ParE is a plasmid stabilization system protein from an unclassified Imperialibacter, and the sequence used here may be one domain of it. Its site spans a loop rich in serine and proline, a neighbouring face of β-strands and part of a helix. The binder is an antibody Fv, numbered sequentially along each chain. All structures and binding outcomes described here are computational predictions, not measurements.

Target sequence: MGDTRTVVWSMESSKRIEEIKDFIRLKWTEKEVGMFLLDLRKFESIVKKFPYAYPSSPSVPEIRRAVISKHNSVVYQIDDNTVRVLTVFDNLKDNE

Starting heavy-chain and light-chain sequences: VH: EVQLVESGGGLVKPGGSLKLSCTASGFTFSKKYMSWVRQTPEKRLEWVAFISPDGSETYYPDTVKGRFTISRDNAENTLYLQMSSLKSEDTAIYYCARSKGGAADYWGLGTTLTVSS VL: DIQMTQSPSSLSASLGGRVTITCKASQDIYAILAWYQHKPGKGPRLLIHYADELEPGIPSRFSGSGSGRDYSFSISNLEPEDVATYYCLQFHDPVSFGAGTKLELK

Predicted structure:
Amino acid sequence: MGDTRTVVWSMESSKRIEEIKDFIRLKWTEKEVGMFLLDLRKFESIVKKFPYAYPSSPSVPEIRRAVISKHNSVVYQIDDNTVRVLTVFDNLKDNE
Amino acid sequence: EVQLVESGGGLVKPGGSLKLSCTASGFTFSKKYMSWVRQTPEKRLEWVAFISPDGSETYYPDTVKGRFTISRDNAENTLYLQMSSLKSEDTAIYYCARSKGGAADYWGLGTTLTVSS
Amino acid sequence: DIQMTQSPSSLSASLGGRVTITCKASQDIYAILAWYQHKPGKGPRLLIHYADELEPGIPSRFSGSGSGRDYSFSISNLEPEDVATYYCLQFHDPVSFGAGTKLELK
């Protein structure tokens, strides 16, 4: 069990979420936008209780990467009482 | 108040060894990632090592991997850096730092290592 | 590795003036960037976290901005105690610092 942490979504992560929603709307529908948002809510519920459930960055151990679906990943940072979401991105589209 | 006090710096010949210490106070040391960062004579800052709160995970850049070992004693609130096979390019001020999400939020005053013939 | 190009390497400015320092990353670092002030004989001091979040106790005349690869740090209403060397740090992966900017008074 352990501590439940507050999840804080950075301005950068919010910007990226809106970009992903807009991309989904161009290619698919609001149903798929809803599925993306549900994936984010599921991630949030997990990481609040189990912040270390996802693997760390190889050289910056306090930064973690969660694959939340086949399309998307979340990068977040752990602090004493918080999980700060730093960015959200598309797994297959961006290697740059 | 958070305090980090480094010690153990000195003059060492190339190929030599030295162990740095850092005593921490003012926070729960055992809950924090800790790091060593150095400043070269050219005033460049370089990350040297990270260590997890329980000491079970350590991380190094290629420039020092295999030569430097970070460790900690949580009972004594002390961080260590064991350095071996020292080179002239290791000459620097070495800072003990507390990590906050990968960035250092508190730094000590530093201890100086000079590697010279 | 992520390379940080910090500019300028040095600058001189008048009291009460404004200065701007930039850091450019070799790839997107998603605002995972900090700014430090370093004075001789002291440890570096964290001023700004996550590119634009001022640390507690740091005066509001310090500011940061940027996204992607391009980041800026500014000091408004320059004071004598601002004479220092300033560094950016990206801590996305792996950690790397800018080369520093030495700020002097005219």

At the start, the heavy chain lies mainly against the ParE loop around P61 and E62. The light chain covers ParE I63, the strands around R84 and L86, and the helix bearing E12 and R16, and also reaches the loop at S59. Each step is compared with the parent sequence, the best design up to that point.

## Step 1

Heavy-chain G102D replaces a glycine whose backbone hydrogen-bonds to ParE E62. Light-chain Y50L replaces a tyrosine that hydrogen-bonds to ParE Q77 and rests on R84 and L86. Introducing them brings a large decline in predicted binding.

No reliable pose emerges. Aspartate would put negative charge near ParE E62, and leucine lacks the ring and hydroxyl of tyrosine, so either could be responsible.

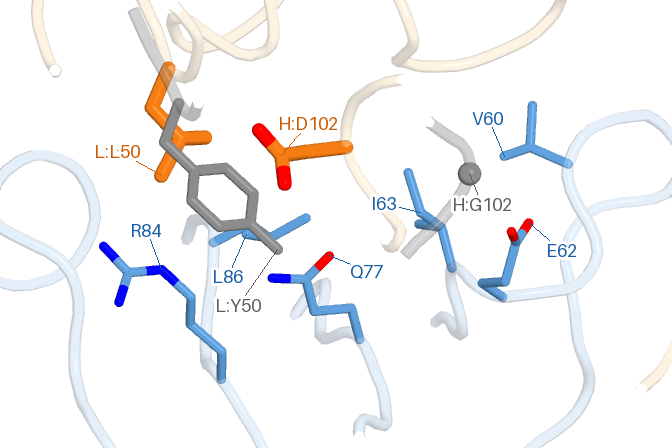
Light-chain Y50L and heavy-chain G102D near ParE E62, Q77, R84 and L86, with old side chains gray, new ones orange and target residues blue. The close-ups each come from a single predicted structure, whose polar contacts are dashed; the text follows the consensus of the predictions, so the two can differ.

## Step 2

Heavy-chain K32S removes a salt bridge to ParE D80, and heavy-chain Y33R replaces a ring lying on ParE P61 and E62. Light-chain D52M alters a residue with no lasting contact. After these edits, predicted affinity is much lower.

The complex cannot be placed with confidence. Arginine might pair with ParE E62, but probably substitutes poorly for an aromatic ring against proline.

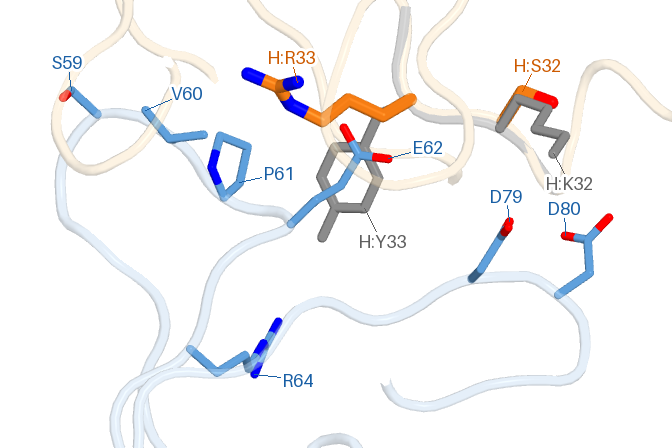
Heavy-chain Y33R and K32S, laid onto the earlier design's pose, near ParE P61, E62 and D80.

## Step 3

Light-chain D52G changes the same non-contacting aspartate, while light-chain E53D shortens the salt-bridge partner of ParE R84. The modelled complex forms about as readily as before.

Light-chain D53 keeps the bridge, G52 stays clear of the target, and Y30 gains contact with ParE D94. The shorter acid apparently suffices in this setting. The starting design remains the parent sequence.

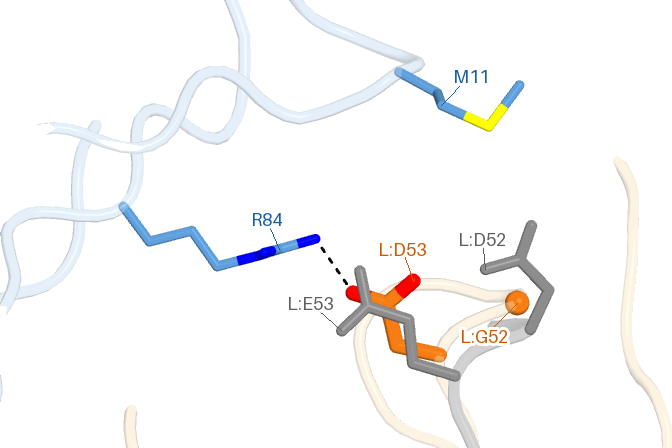
Light-chain E53D and D52G with ParE M11 and R84.

## Step 4

Heavy-chain K32H changes the partner of ParE D80. Light-chain D28Q replaces an acid that pairs with ParE R16 but sits close to the like-charged E12. Light-chain D93N alters a hydrogen-bond partner of ParE S57 and S59. This variant is a far weaker predicted binder than the parent sequence.

Its pose is uncertain. Each edit removes or weakens a charge, and any relief of repulsion from ParE E12 seems insufficient to compensate.

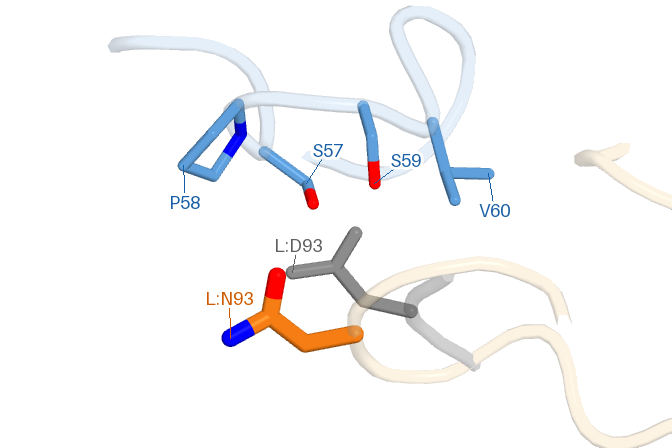
Light-chain D93N beside ParE S57, P58, S59 and V60.

## Step 5

Light-chain Y30P replaces the ring lying across ParE E12, R16 and T87, and light-chain D93S shortens the partner of ParE S57 and S59. The prediction is a much worse binder.

No dependable pose is found. Proline could distort CDR-L1 while covering less surface, and serine may not reach the target loop.

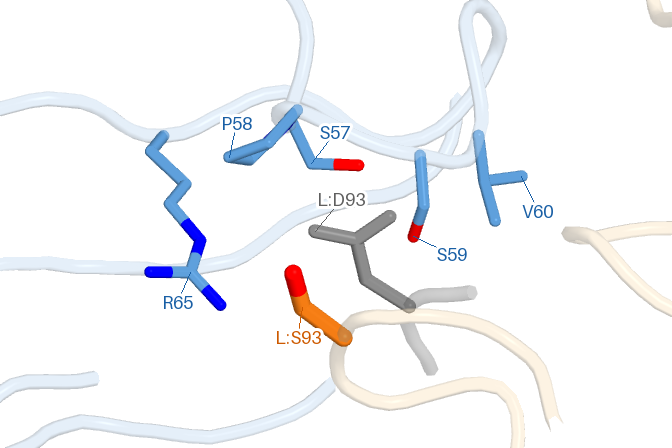
Light-chain D93S beside ParE S57, S59 and R65.

## Step 6

Heavy-chain F50G removes a ring from ParE P61. Light-chain Y30W enlarges the residue on ParE E12, R16 and T87, and light-chain E53G removes the partner of ParE R84. Introducing them lowers predicted binding.

Neither glycine holds a contact. Light-chain W30 lies toward the strands, on ParE V75, T87 and F89, and light-chain D28 is no longer close to ParE E12. The lost packing and salt bridge plausibly outweigh whatever tryptophan adds.

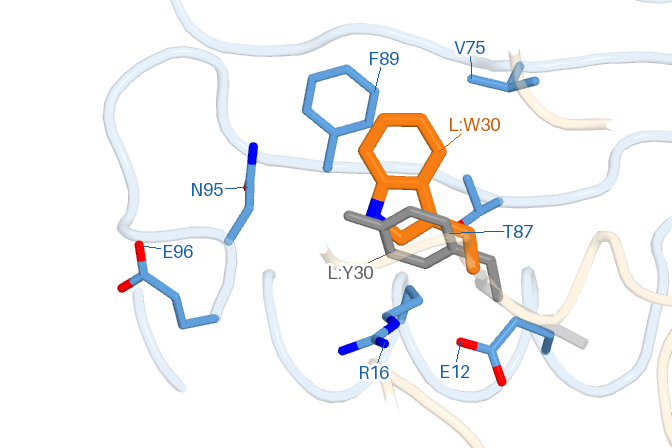
Light-chain Y30W among ParE E12, R16, V75, T87 and F89.

## Step 7

Heavy-chain Y33L replaces the tyrosine on ParE P61 and E62, and light-chain Y30F removes the hydroxyl from the one on ParE E12, R16 and T87. After these edits, computed affinity is lower.

The pose is too uncertain to assign contacts. Both replacements are hydrophobic, suggesting that this alone is not enough for at least one of these partly polar patches.

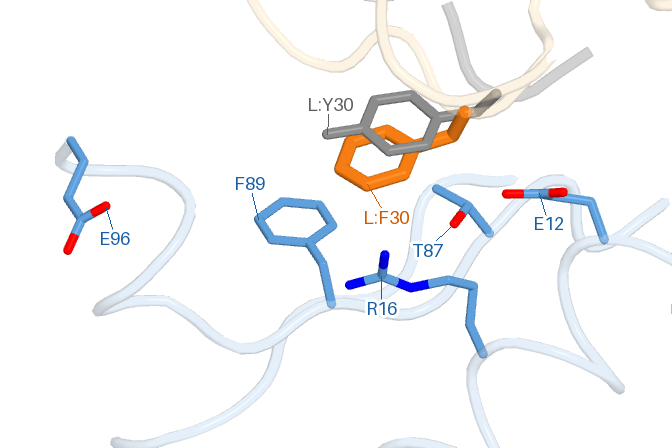
Light-chain Y30F near ParE E12, R16 and T87.

## Step 8

Heavy-chain F50V shrinks a side chain on ParE P61, and light-chain P94V replaces a proline that only grazes ParE S59. The modelled complex forms far more readily.

Heavy-chain V50 still rests on ParE P61, the backbone of light-chain V94 hydrogen-bonds to ParE S59, and light-chain Y30 gains ParE F89. Valine may let the target loop seat more closely than phenylalanine does while keeping the contact that glycine loses. Replacing proline also frees a backbone NH. The contributions are not separated, and both edits enter the parent sequence.

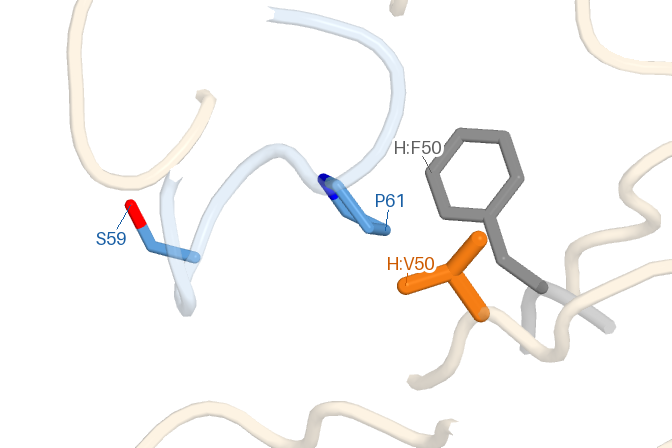
Heavy-chain F50V beside ParE S59 and P61.

## Step 9

Light-chain A31N alters a residue touching ParE E12, while light-chain H92F and V95P replace residues that only brush ParE V60. This variant is predicted to bind comparably to the parent sequence.

Light-chain N31 stays on ParE E12, and P95 settles on ParE V60. Light-chain F92 lies against ParE R65 and F89, with a backbone hydrogen bond to R65. Heavy-chain E57 gains a hydrogen bond to ParE S56. The contacts do not explain the absence of a gain, and the edits are not kept.

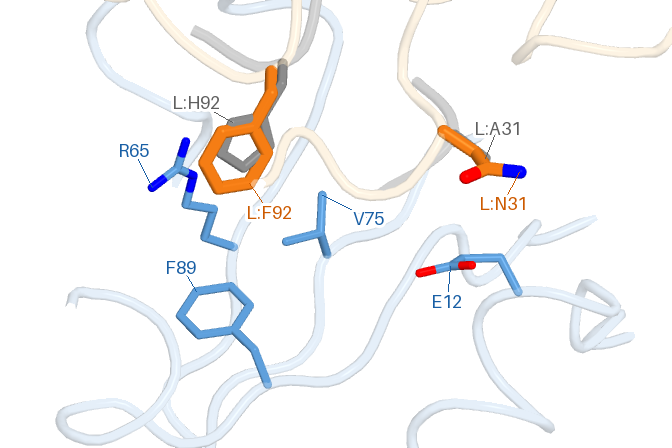
Light-chain H92F and A31N with ParE E12, R65, V75 and F89.

## Step 10

Heavy-chain Y33F alters the ring on ParE P61 and E62, and heavy-chain Y59K replaces the one on ParE P58 and S59. Light-chain Y30N replaces a tyrosine that now covers ParE R16, T87 and F89 and hydrogen-bonds to ParE D94. The prediction is a far worse binder.

Heavy-chain F33 keeps its packing and adds ParE Y52, while heavy-chain K59 stays on the loop and hydrogen-bonds to ParE S56. Light-chain N30 hydrogen-bonds to ParE R16 and touches T87, but loses F89 and D94. Hydrogen bonds from heavy-chain G101 to ParE E62 and from light-chain D93 and V94 to ParE S59 disappear, suggesting a looser hold on the loop.

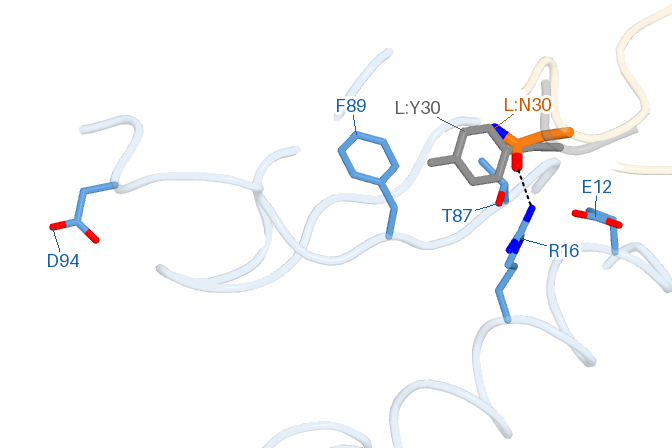
Light-chain Y30N among ParE R16, T87, F89 and D94.

## Step 11

Heavy-chain S99G removes a hydroxyl that hydrogen-bonds to ParE E62. It comes with light-chain A31N, on ParE E12, and light-chain H92F, at the edge of ParE V60. Introducing them improves predicted binding.

Heavy-chain G99 scarcely meets ParE E62, and light-chain N31 and F92 repeat their step 9 contacts. In the heavy chain, Y33 gains a hydrogen bond to the backbone of ParE P61, Y59 packs against that proline, and E57 hydrogen-bonds to ParE S56. Glycine may give the loop room to settle, although step 9 also differs at light-chain position 95, so S99G is not isolated. All three edits are carried forward.

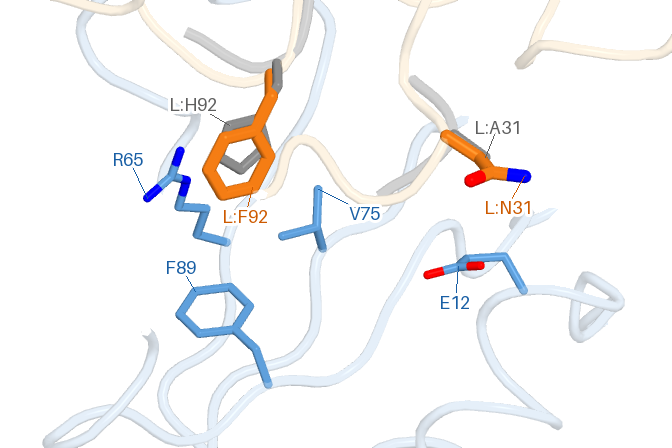
Light-chain H92F and A31N near ParE E12, R65 and F89.

## Step 12

Heavy-chain Y33N replaces the tyrosine that covers ParE P61 and E62 and bonds to the P61 backbone. Light-chain Y50F removes the hydroxyl bonded to ParE Q77 from the ring on R84 and L86. After these edits, predicted affinity is much lower.

Light-chain F50 keeps its packing without the hydrogen bond, and heavy-chain N33 bonds to ParE E62 instead of P61. Heavy-chain K32 regains ParE D80, but the heavy-chain G101 backbone switches from ParE E62 to Q77, and light-chain Y30 loses ParE F89. The tyrosine hydroxyls may help keep the interface in register.

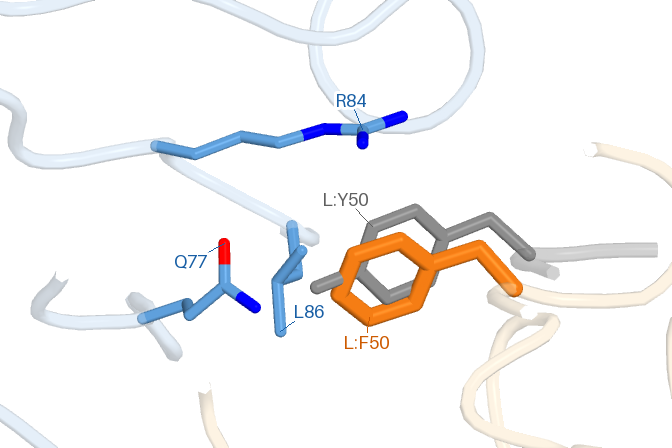
Light-chain Y50F with ParE Q77, R84 and L86.

## Step 13

Light-chain Y30N replaces the ring on ParE R16, T87 and F89, and light-chain E53D shortens the partner of ParE R84. The modelled complex forms far less readily.

Light-chain N30 retains only ParE T87, and D53 loses its salt bridge. The bridge from light-chain D28 to ParE R16 also goes, as do the hydrogen bonds from heavy-chain Y33 and E57. Since E53D is tolerated in step 3, loss of the ring is the likelier cause, perhaps through a shift that leaves the shorter acid out of reach.

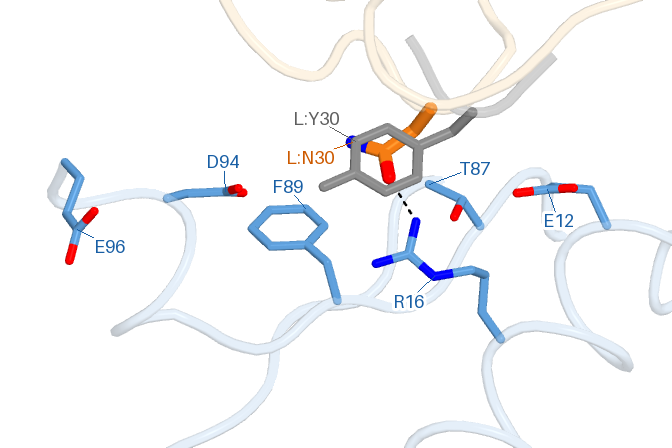
Light-chain Y30N near ParE R16, T87 and F89.

## Step 14

Light-chain F92E replaces the ring against ParE R65 and F89, and light-chain D93V removes a hydrogen-bond partner of ParE S59. This variant is a much weaker predicted binder than the parent sequence.

Light-chain E92 forms a salt bridge with ParE R65 but leaves F89, and V93 merely skims ParE V60. Light-chain D28 again loses its bridge, and heavy-chain Y33 and E57 their hydrogen bonds. The new charge pair appears to be a poor exchange for aromatic packing and a polar link to the loop.

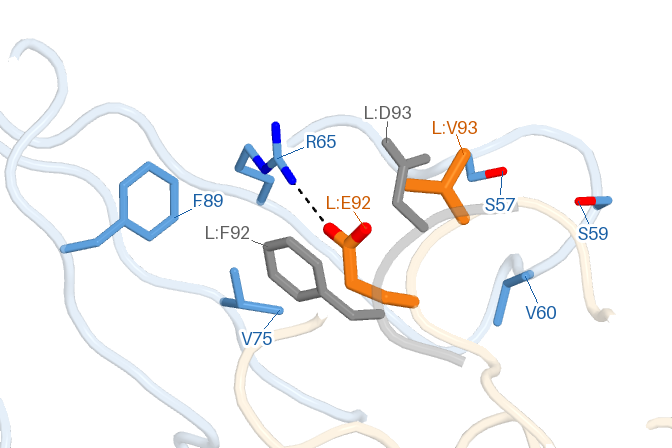
Light-chain F92E and D93V with ParE S59, V60, R65 and F89.

## Step 15

Light-chain V94P restores the original proline in place of a valine that touches ParE S59 and bonds to it through the backbone. Light-chain V95P replaces a valine in slight contact with ParE V60. The prediction is a better binder.

Light-chain P94 rests on ParE S59 without the hydrogen bond, P95 packs against ParE V60, and D93 gains a salt bridge to ParE R65. Heavy-chain Y59 loses ParE P58. Adjacent prolines may stiffen CDR-L3 in a shape that presents the aspartate well, which could explain why V95P brings no evident gain beside valine in step 9. Both edits join the parent sequence.

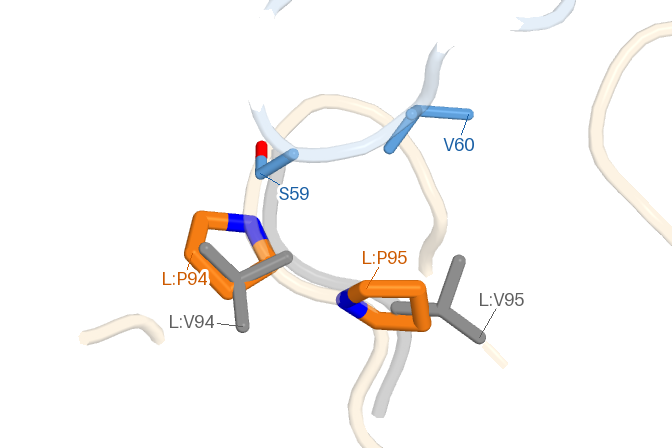
Light-chain V94P and V95P beside ParE S59 and V60.

## Step 16

Heavy-chain G99D adds an acid at a position that barely reaches ParE E62. Light-chain D93Y replaces the partner of ParE S59 and R65. Introducing them causes a steep decline in predicted binding.

No trustworthy pose results. The new aspartate would probably repel ParE E62, while tyrosine adds bulk and cannot form the salt bridge.

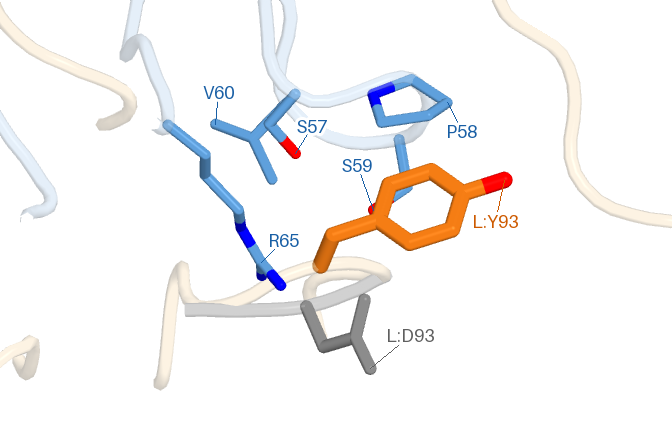
Light-chain D93Y, laid onto the earlier design's pose, near ParE S59, V60 and R65.

## Step 17

Heavy-chain G101P replaces a glycine whose backbone bonds to ParE E62, and light-chain Y30K replaces the ring on ParE R16, T87 and F89. After these edits, computed affinity is far lower.

The binder has no well-defined placement. Proline lacks a backbone NH to offer ParE E62, and lysine would bring positive charge near ParE R16.

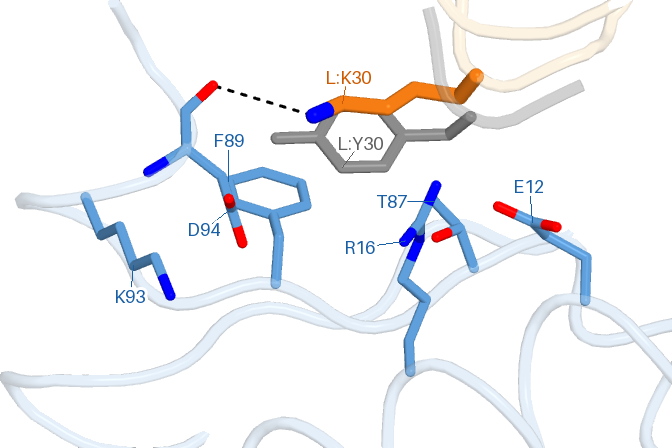
Light-chain Y30K near ParE E12, R16, T87 and F89.

## Final design

The best design comes from step 15. It carries heavy-chain F50V and S99G and light-chain A31N, H92F and V95P, with light-chain position 94 back at proline. It is predicted to bind far better than the start, with a confidently modelled interface.

Final sequences: VH: EVQLVESGGGLVKPGGSLKLSCTASGFTFSKKYMSWVRQTPEKRLEWVAVISPDGSETYYPDTVKGRFTISRDNAENTLYLQMSSLKSEDTAIYYCARGKGGAADYWGLGTTLTVSS VL: DIQMTQSPSSLSASLGGRVTITCKASQDIYNILAWYQHKPGKGPRLLIHYADELEPGIPSRFSGSGSGRDYSFSISNLEPEDVATYYCLQFFDPPSFGAGTKLELK

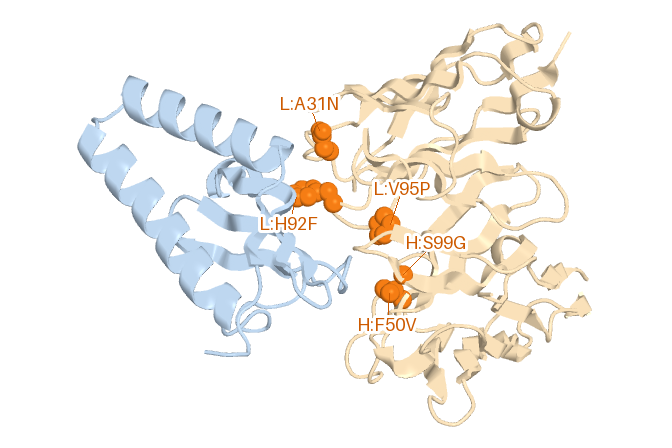
The whole final complex, with ParE pale blue, the binder pale orange and side chains that differ from the start as orange spheres.

## Preferences of the site

Every step combines edits, so preferences at single positions are inferences. Around ParE P61 and E62, the predictions favor heavy-chain tyrosines at 33 and 59, a compact hydrophobic residue at 50 and glycine at 99. Heavy-chain G101 and G102 meet ParE E62 with their backbones, and E57 bonds to ParE S56.

On the strands and helix, they favor light-chain Y30 across ParE R16, T87 and F89, and light-chain Y50 on ParE R84 and L86 with its hydroxyl toward Q77. Light-chain F92 supplies a ring against ParE R65 and F89. The light-chain acids D28, E53 and D93 pair with ParE R16, R84 and R65 respectively, and light-chain P94 and P95 fit against ParE S59 and V60.

The predictions disfavor acids or proline in CDR-H3 near ParE E62, loss of light-chain D93, and replacement of heavy-chain Y33 or light-chain Y30 or Y50, even by phenylalanine. A new hydrogen bond or salt bridge does not rescue the variants that give up these tyrosines or light-chain F92.